Engineer: The target is an ester cyclase from Arenibacter: MEQLKVMKMPHIPLLLIVLCWVSCNNNPRSIGNSSSPKNKTPAMINGNPNLKASIDAYLSIKNPDTLNMLVTDNYVRNMNGIPVVTNKSELKARLNLYFTGFPDYHIAVSHSIICDSQGYINWVFSGTHTGLFGDVAATGKKIKINGFSHLYFNKQGQLYQEDIFYNELEFLQQLGYSLTTPNLK

The starting minibinder is: MTQEEAEKLLPEQFAYLDKVLQKVAEASDEELEKYDKLAYEAIEEIIEELKKDPGLTDKELEQIYINALSKLIHAKDPNYWEKVYGVKPNN

This is the structural model for those sequences.
């Protein structure tokens, strides 16, 4: 039988990530953009990725298949400090859950900053639970959740890491979960 | 080939995957790594067997893989939510 396999490195108890201040690069962009086939990486400007366009394309995904050129194979997603996705296939699988459960899934950007191949995005997720969400039958509940993403891009403009912070308890409560009395024993 | 057709083609392999996914959902923190690995192995065995069917496209095969992986990911979420937040679905 095969060795323990396809296990990504998911076993890190996690701490708050200390924010590293990344200085914005003031390199002037040249204006020439007379090339580039349209079949792969996000838009390029003078040999540099157009991260605004990359972010917009990523946040507008409605089908996991369209991720193929937008993220790296070894993409990582951390949610509230916990690694929950360790490759592109796992990202597709998680998005499949959300698209199935919330077919009207939508991400609106309320504010964004792009600096040094990174994005800092305040967003609002909205949707209605009208599909099967994993094994949870549709409840008809509407959700609207604020969140924040720190996005890391490689030199080709592909997303290779996303650190998400959001009120996951609020999401669950909007779906109809309730807190139980604290277990003090 | 649809997800349903794949499940009919490999009923024992998908049934085994479902049993492992149930173990993942019930797993303690100590057991989770073991059952997670077994689930990935079960998924990969399904994919290996399906690759032998010359009528499957790469896109169909990827979709079956993504569906199985979605089940694994979801099997972990409710257990985590209950352990960390102490939440239960209402009614």
């Amino acid at each position: 039988m095969e060795q323990l396999k396809v296990m990504k490195m998911p076993h890190i108890p996690l701490l708050l990530i200390v924010l590293c201040w990344v200085s914005c690069n003031n390199n002037p962009r040249s204006i020439g953009n007379s090339s580039s086939p349209k079949n792969k990486t996000p838009a390029m400007i003078n040999g540099n990725p157009n991260l605004k366009a990359s972010i917009d394309a990523y946040l507008s995904i409605k089908n996991p298949d369209t991720l193929n050129m937008l993220v790296t194979d070894n993409y990582v997603r951390n949610m509230n400090g916990i690694p929950v996705v360790t490759n592109k296939s796992e990202l597709k699988a998680r998005l499949n859950l959300y698209f199935t459960g919330f077919p009207d899934y939508h991400i609106a950007v309320s504010h964004s900053i792009i600096c040094d191949s990174q994005g800092y995005i305040n967003w609002v997720f909205s949707g209605t639970h009208t599909g099967l969400f994993g094994d949870v039958a549709a409840t008809g509940k509407k959700i609207k959740i604020n969140g924040f993403s720190h996005l890391y891009f490689n030199k080709q403009g592909q997303l290779y890491q996303e650190d998400i912070f959001y009120n996951e308890l609020e999401f669950l409560q909007q779906l109809g979960y309730s807190l139980t009395t604290p277990n003090l024993k | 080939m649809t997800q349903e057709e794949a499940e009919k083609l490999l009923p024992e392999q998908f049934a085994y995957l479902d049993k492992v996914l149930q173990k993942v959902a019930e797993a303690s923190d100590e057991e989770l790594e073991k059952y997670d690995k077994l689930a990935y192995e079960a998924i990969e065995e399904i994919i290996e067997e399906l690759k032998k069917d010359p009528g499957l496209t790469d896109k169909e095969l990827e979709q079956i893989y993504i569906n199985a992986l979605s089940k694994l990911i979801h099997a972990k979420d409710p257990n985590y939510w209950e352990k960390v937040y102490g939440v239960k679905p209402n009614n």

Analyst: All structures and effects on binding here are computed predictions, not measurements.

Engineer: What does E41V+K88G do to the binder? E41 has no steady contact, while K88 pairs backbones with target S178 and rests against T180.

Analyst: Predicted affinity holds level, so the start remains the incumbent. G88 only grazes target Y177 and S178, and nearby loop contacts loosen, while binder Y80 gains a hydrogen bond to target E168. The lysine seems dispensable.

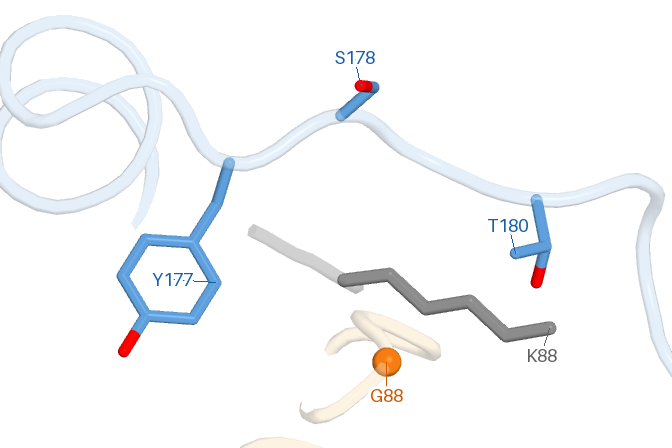
K88G is shown with the old side chain gray, the new residue orange, and target Y177, S178 and T180 blue. Only one of the repeated predictions is pictured each time, with dashes for its possible hydrogen bonds; some don't hold up in repeat predictions, and the text doesn't count them.

Engineer: And Y80E+N90G? Y80 brushes target I82 and E168, and binder N90 hydrogen-bonds to target S178 and the G176 backbone.

Analyst: There is no real change in predicted affinity, and the incumbent stays. E80 finds no steady partner and G90 loses both bonds, suggesting they contribute little.

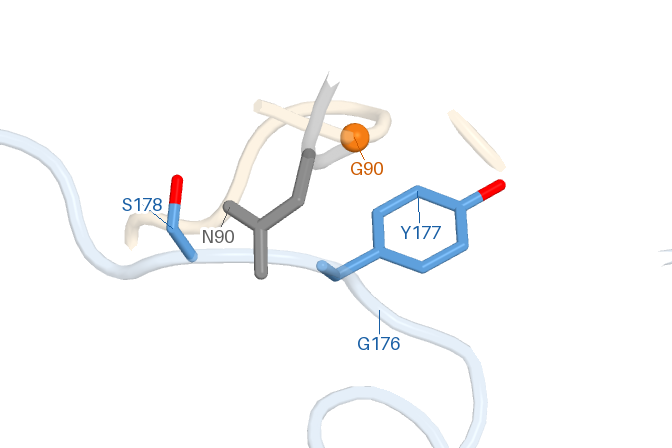
N90G is shown beside target G176, Y177 and S178.

Engineer: What about E33M+G86H? E33 has no regular partner, and G86 hydrogen-bonds through its backbone to target T180.

Analyst: Predicted affinity is about the same, so neither is kept. M33 makes no lasting contact, and H86 retains the bonds, which need no side chain.

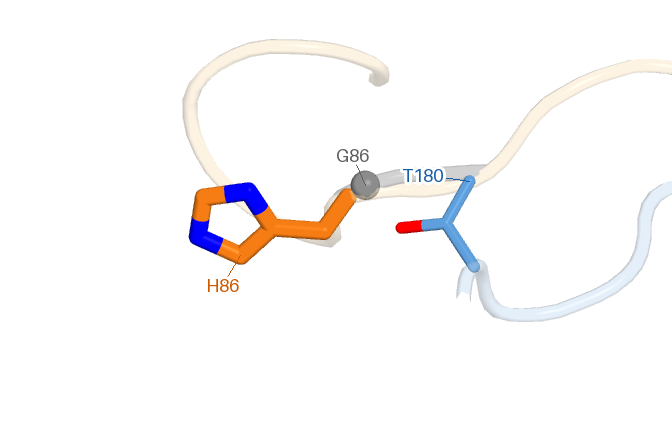
G86H appears with target T180.

Engineer: In helix 4, N67 hydrogen-bonds to target N96, and binder L69 lies against target S89 and A93. How does N67D+L69A fare?

Analyst: Predicted affinity falls sharply, and the candidate cannot be placed reliably on the target. Lost leucine packing or the new negative charge could be responsible.

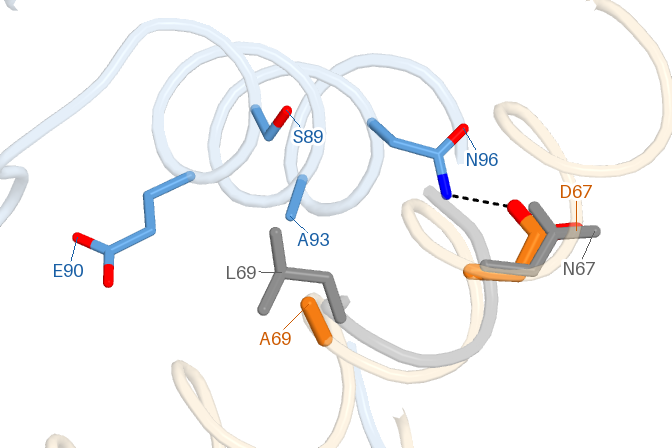
N67D+L69A is drawn with target S89, E90, A93 and N96.

Engineer: Suppose it is L69A+K88L, changing that same leucine and the lysine by target S178 and T180?

Analyst: Again predicted affinity drops steeply, with no dependable pose. Both candidates share L69A, and position 88 tolerates glycine, so the leucine's packing probably matters, though L69A is not tested alone.

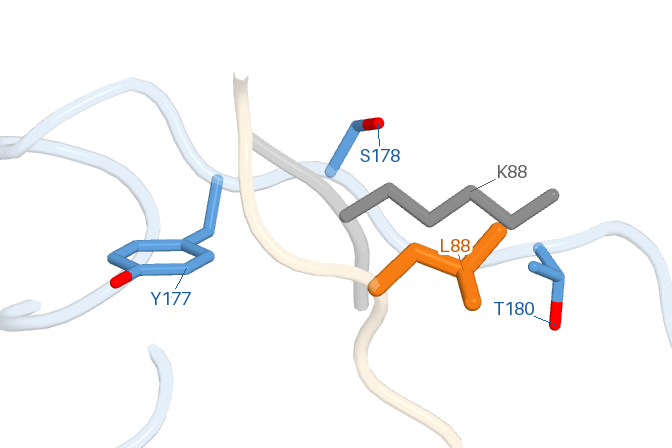
K88L is shown near target Y177, S178 and T180.

Engineer: How about Y40K+N67H? Y40, in helix 3, touches target V6 and hydrogen-bonds to E90, while binder N67 bonds to target N96.

Analyst: The candidate roughly matches the incumbent in predicted affinity and is not adopted. K40 forms a salt bridge with target E90, plausibly a fair exchange. H67 has no steady contact, so the asparagine's bond looks optional.

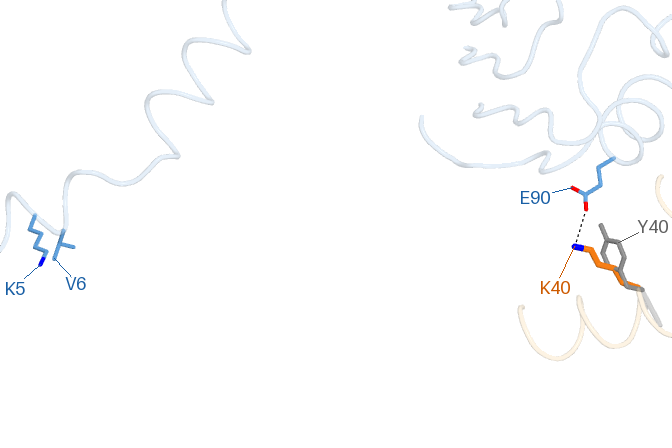
Y40K appears with target K5, V6 and E90.

Engineer: And E44Q+W81L? E44 has no steady partner, while W81 hydrogen-bonds to target E168 and leans on L172 and Y177.

Analyst: Predicted affinity hardly moves, leaving the incumbent in place. Q44 stays unengaged, L81 touches only target L172, and binder Y85 loses its bond to target E168. The contacts don't explain why these losses cost so little.

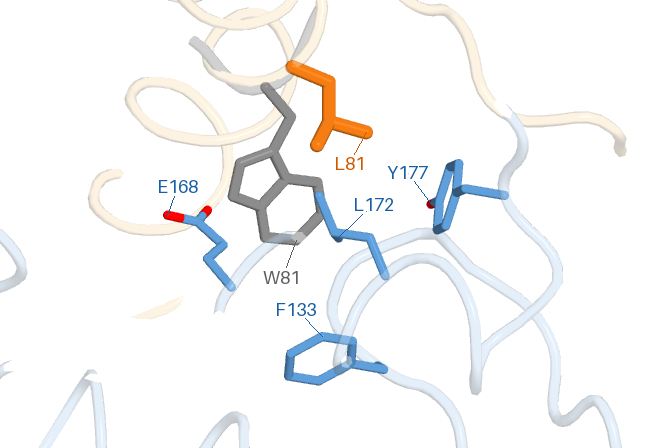
W81L is drawn among target F133, E168, L172 and Y177.

Engineer: How does I66K+S70T compare? I66 covers target S89, K92, A93 and N96. Binder S70 touches target A93 and L97 and hydrogen-bonds to N96 and the A93 backbone.

Analyst: Predicted affinity falls a long way, and the candidate has no reliable pose. Lysine could be repelled by target K92, and threonine's extra methyl group could crowd a tight fit, but their effects can't be separated.

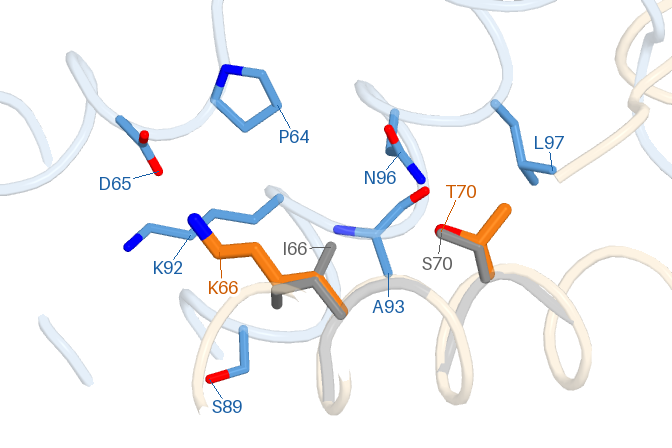
I66K+S70T is laid onto the incumbent's pose beside target S89, K92, A93, N96 and L97.

Engineer: What happens with N67L+I73T? N67 has its bond to target N96, and binder I73 sits against target E90, A93, R94 and L97.

Analyst: Predicted affinity rises, making this the incumbent. L67 merely grazes target N96, and binder T73 keeps only target R94 and L97. A smaller polar residue might suit the charged surroundings, but the contacts offer no clear explanation, and neither substitution is isolated.

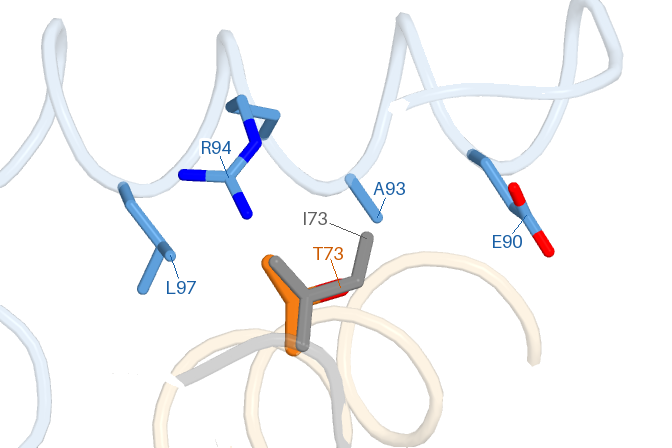
I73T is shown against target E90, A93, R94 and L97.

Engineer: On that background, what does P78Q+Y85W do? P78 has no steady contact, while Y85 hydrogen-bonds to target E168 and packs against it, L169 and L172.

Analyst: It brings a large rise in predicted affinity, and both substitutions carry forward. Q78 hydrogen-bonds to target Y177, W85 keeps the tyrosine's contacts, and binder W81 reaches target F171. The larger ring may cover the leucines better, and removing proline may help helix 4, but the credit can't be divided.

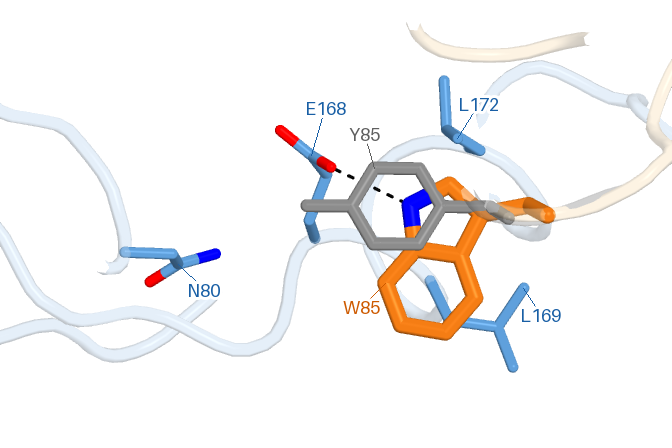
Y85W appears with target N80, E168, L169 and L172.

Engineer: And S70W+N90T? S70 nestles against target A93, hydrogen-bonding to its backbone and to N96. Binder N90 bonds to target G176 and S178.

Analyst: Predicted affinity falls far below the incumbent's, and no trustworthy pose emerges. Since position 90 tolerates glycine, the likelier cause is tryptophan crowding the target helix.

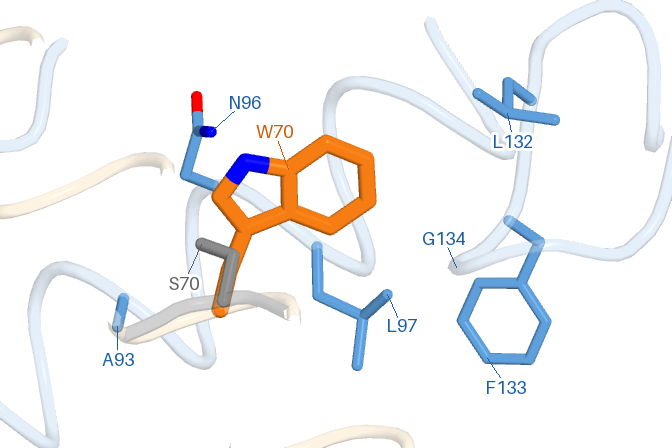
S70W is drawn near target A93, N96, L97 and F133.

Engineer: What of I66Q+W81H? I66 covers target S89, K92, A93 and N96, and binder W81 now touches target F133, E168, F171, L172 and Y177.

Analyst: The fall in predicted affinity is large. Q66 touches target K92 and bonds to the A93 backbone, H81 keeps only target E168 and L172, and binder E62 loses its salt bridge to target K92. Both sites lose packing, though the earlier tolerance of W81L points toward position 66.

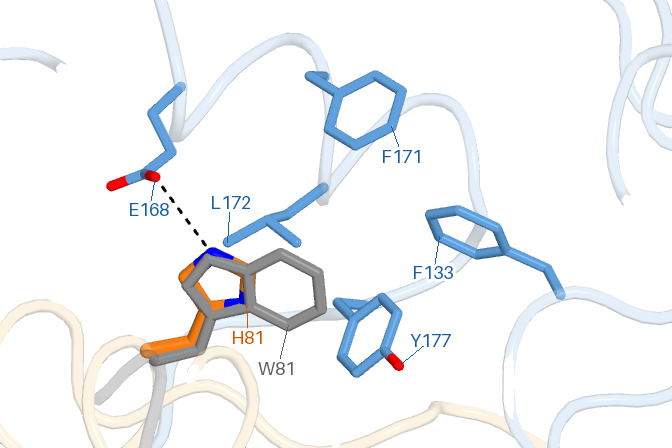
W81H is shown among target F133, E168, F171, L172 and Y177.

Engineer: How does I66R+S70L do? It replaces that same isoleucine and the serine bonded to target A93 and N96.

Analyst: Predicted affinity falls heavily. R66 forms a salt bridge with target D65 but approaches the positive K92, while binder L70 touches target N96 and L97 without the serine's hydrogen bonds. Repulsion and lost bonds may both contribute.

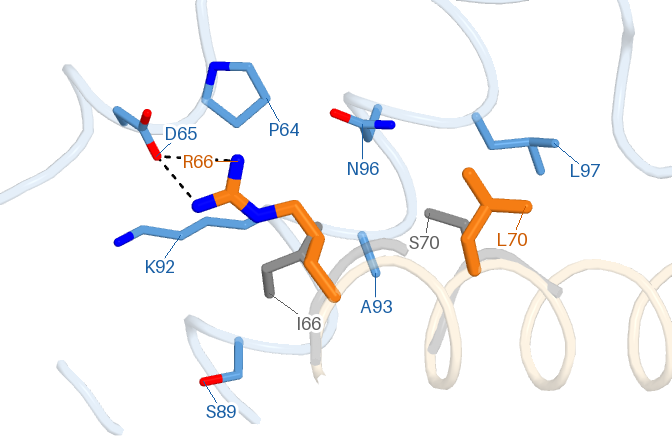
I66R+S70L appears with target D65, K92, A93, N96 and L97.

Engineer: And S70I+N90L, replacing that serine and the asparagine bonded to target G176 and S178?

Analyst: Predicted affinity falls, so the incumbent stands. I70 meets target A93, N96 and L97, and binder L90 meets target V136 and Y177. The pose shifts, and binder L69 loses target A93, possibly because bulk at 70 displaces the helix.

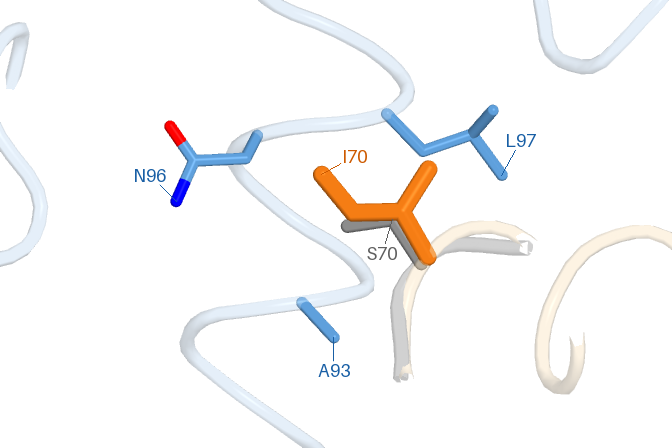
S70I is shown beside target A93, N96 and L97.

Engineer: What about L67N+W81R? L67 skims target N96, and binder W81 lies among target F133, E168, F171, L172 and Y177.

Analyst: This candidate raises predicted affinity and becomes the incumbent. The restored N67 bonds to target N96 again. R81 forms a salt bridge with target E168, hydrogen-bonds to Y98 and still touches L172. Arginine seems to suit this partly acidic patch, though N67 may share the credit.

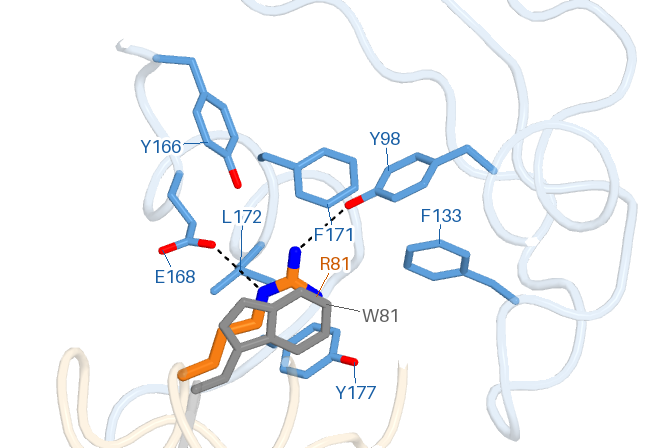
W81R is drawn among target Y98, F133, E168, F171, L172 and Y177.

Engineer: And E62Q+H74L? E62 pairs with target K92 near the like-charged D65. H74 touches target L97 and G134 and hydrogen-bonds to D135's side chain and backbone.

Analyst: Predicted affinity falls steeply. Q62 hardly reaches either neighbour, and L74 keeps the packing but loses the bonds. Binder R81 and G86 also lose their bonds to target Y98 and T180, respectively. Packing alone apparently cannot replace these polar links.

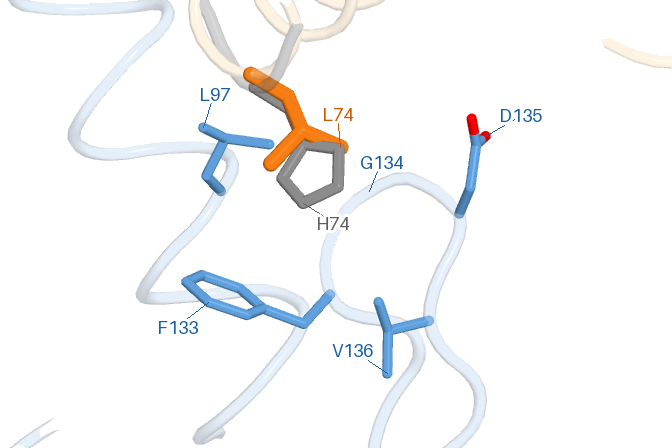
H74L appears with target L97, G134 and D135.

Engineer: What does Y80F+R81K do? Y80 rests on target I82, and binder R81 engages target Y98, E168 and L172.

Analyst: It lowers predicted affinity. F80 touches target I82 and E168, while K81 keeps only target L172. Lysine probably lacks arginine's reach and bonding geometry, though Y80F could contribute.

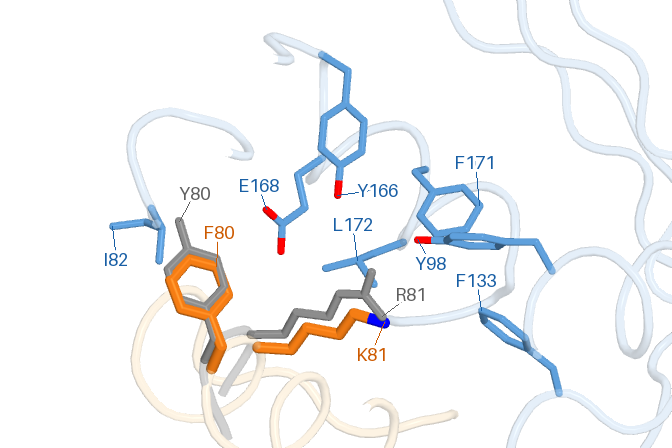
Y80F+R81K is shown with target I82, Y98, E168 and L172.

Engineer: Which design is best overall?

Analyst: The one carrying I73T+P78Q+W81R+Y85W, with predicted affinity far above the start's: MTQEEAEKLLPEQFAYLDKVLQKVAEASDEELEKYDKLAYEAIEEIIEELKKDPGLTDKELEQIYINALSKLTHAKDQNYREKVWGVKPNN

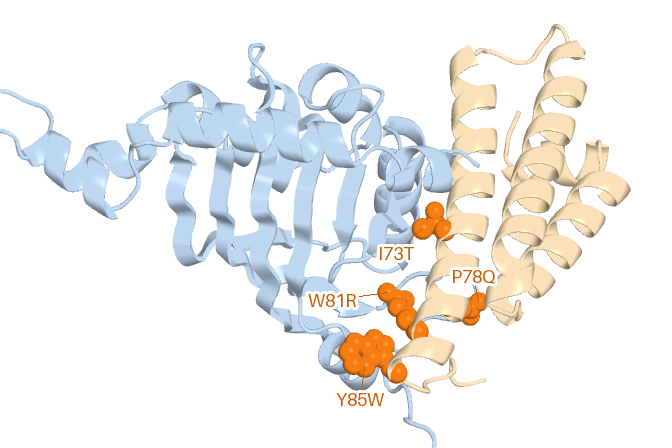
The final complex shows the target in pale blue and the binder in pale orange, with side chains that differ from the start as orange spheres.

Engineer: So what does this target want from a binder?

Analyst: The predictions favor binder helix 4 fitting closely along the target helix from S89 to L97, with hydrophobic I66 and L69, a small hydrogen-bonding S70, and threonine accepted at 73. Around these, binder E62, H74 and D77 make polar links to target K92, D135 and R94, respectively. Further along, the predictions favor glutamine at 78, arginine at 81 for target Y98 and E168, and a large aromatic at 85 over target E168 and L169. Binder positions 40, 67, 80, 86, 88 and 90 each tolerate some change.

Because the substitutions come in pairs, these preferences are inferences. The predictions argue against shrinking binder L69, enlarging S70, making position 66 polar or charged, swapping R81 for lysine, or removing the polar links of E62 and H74 together.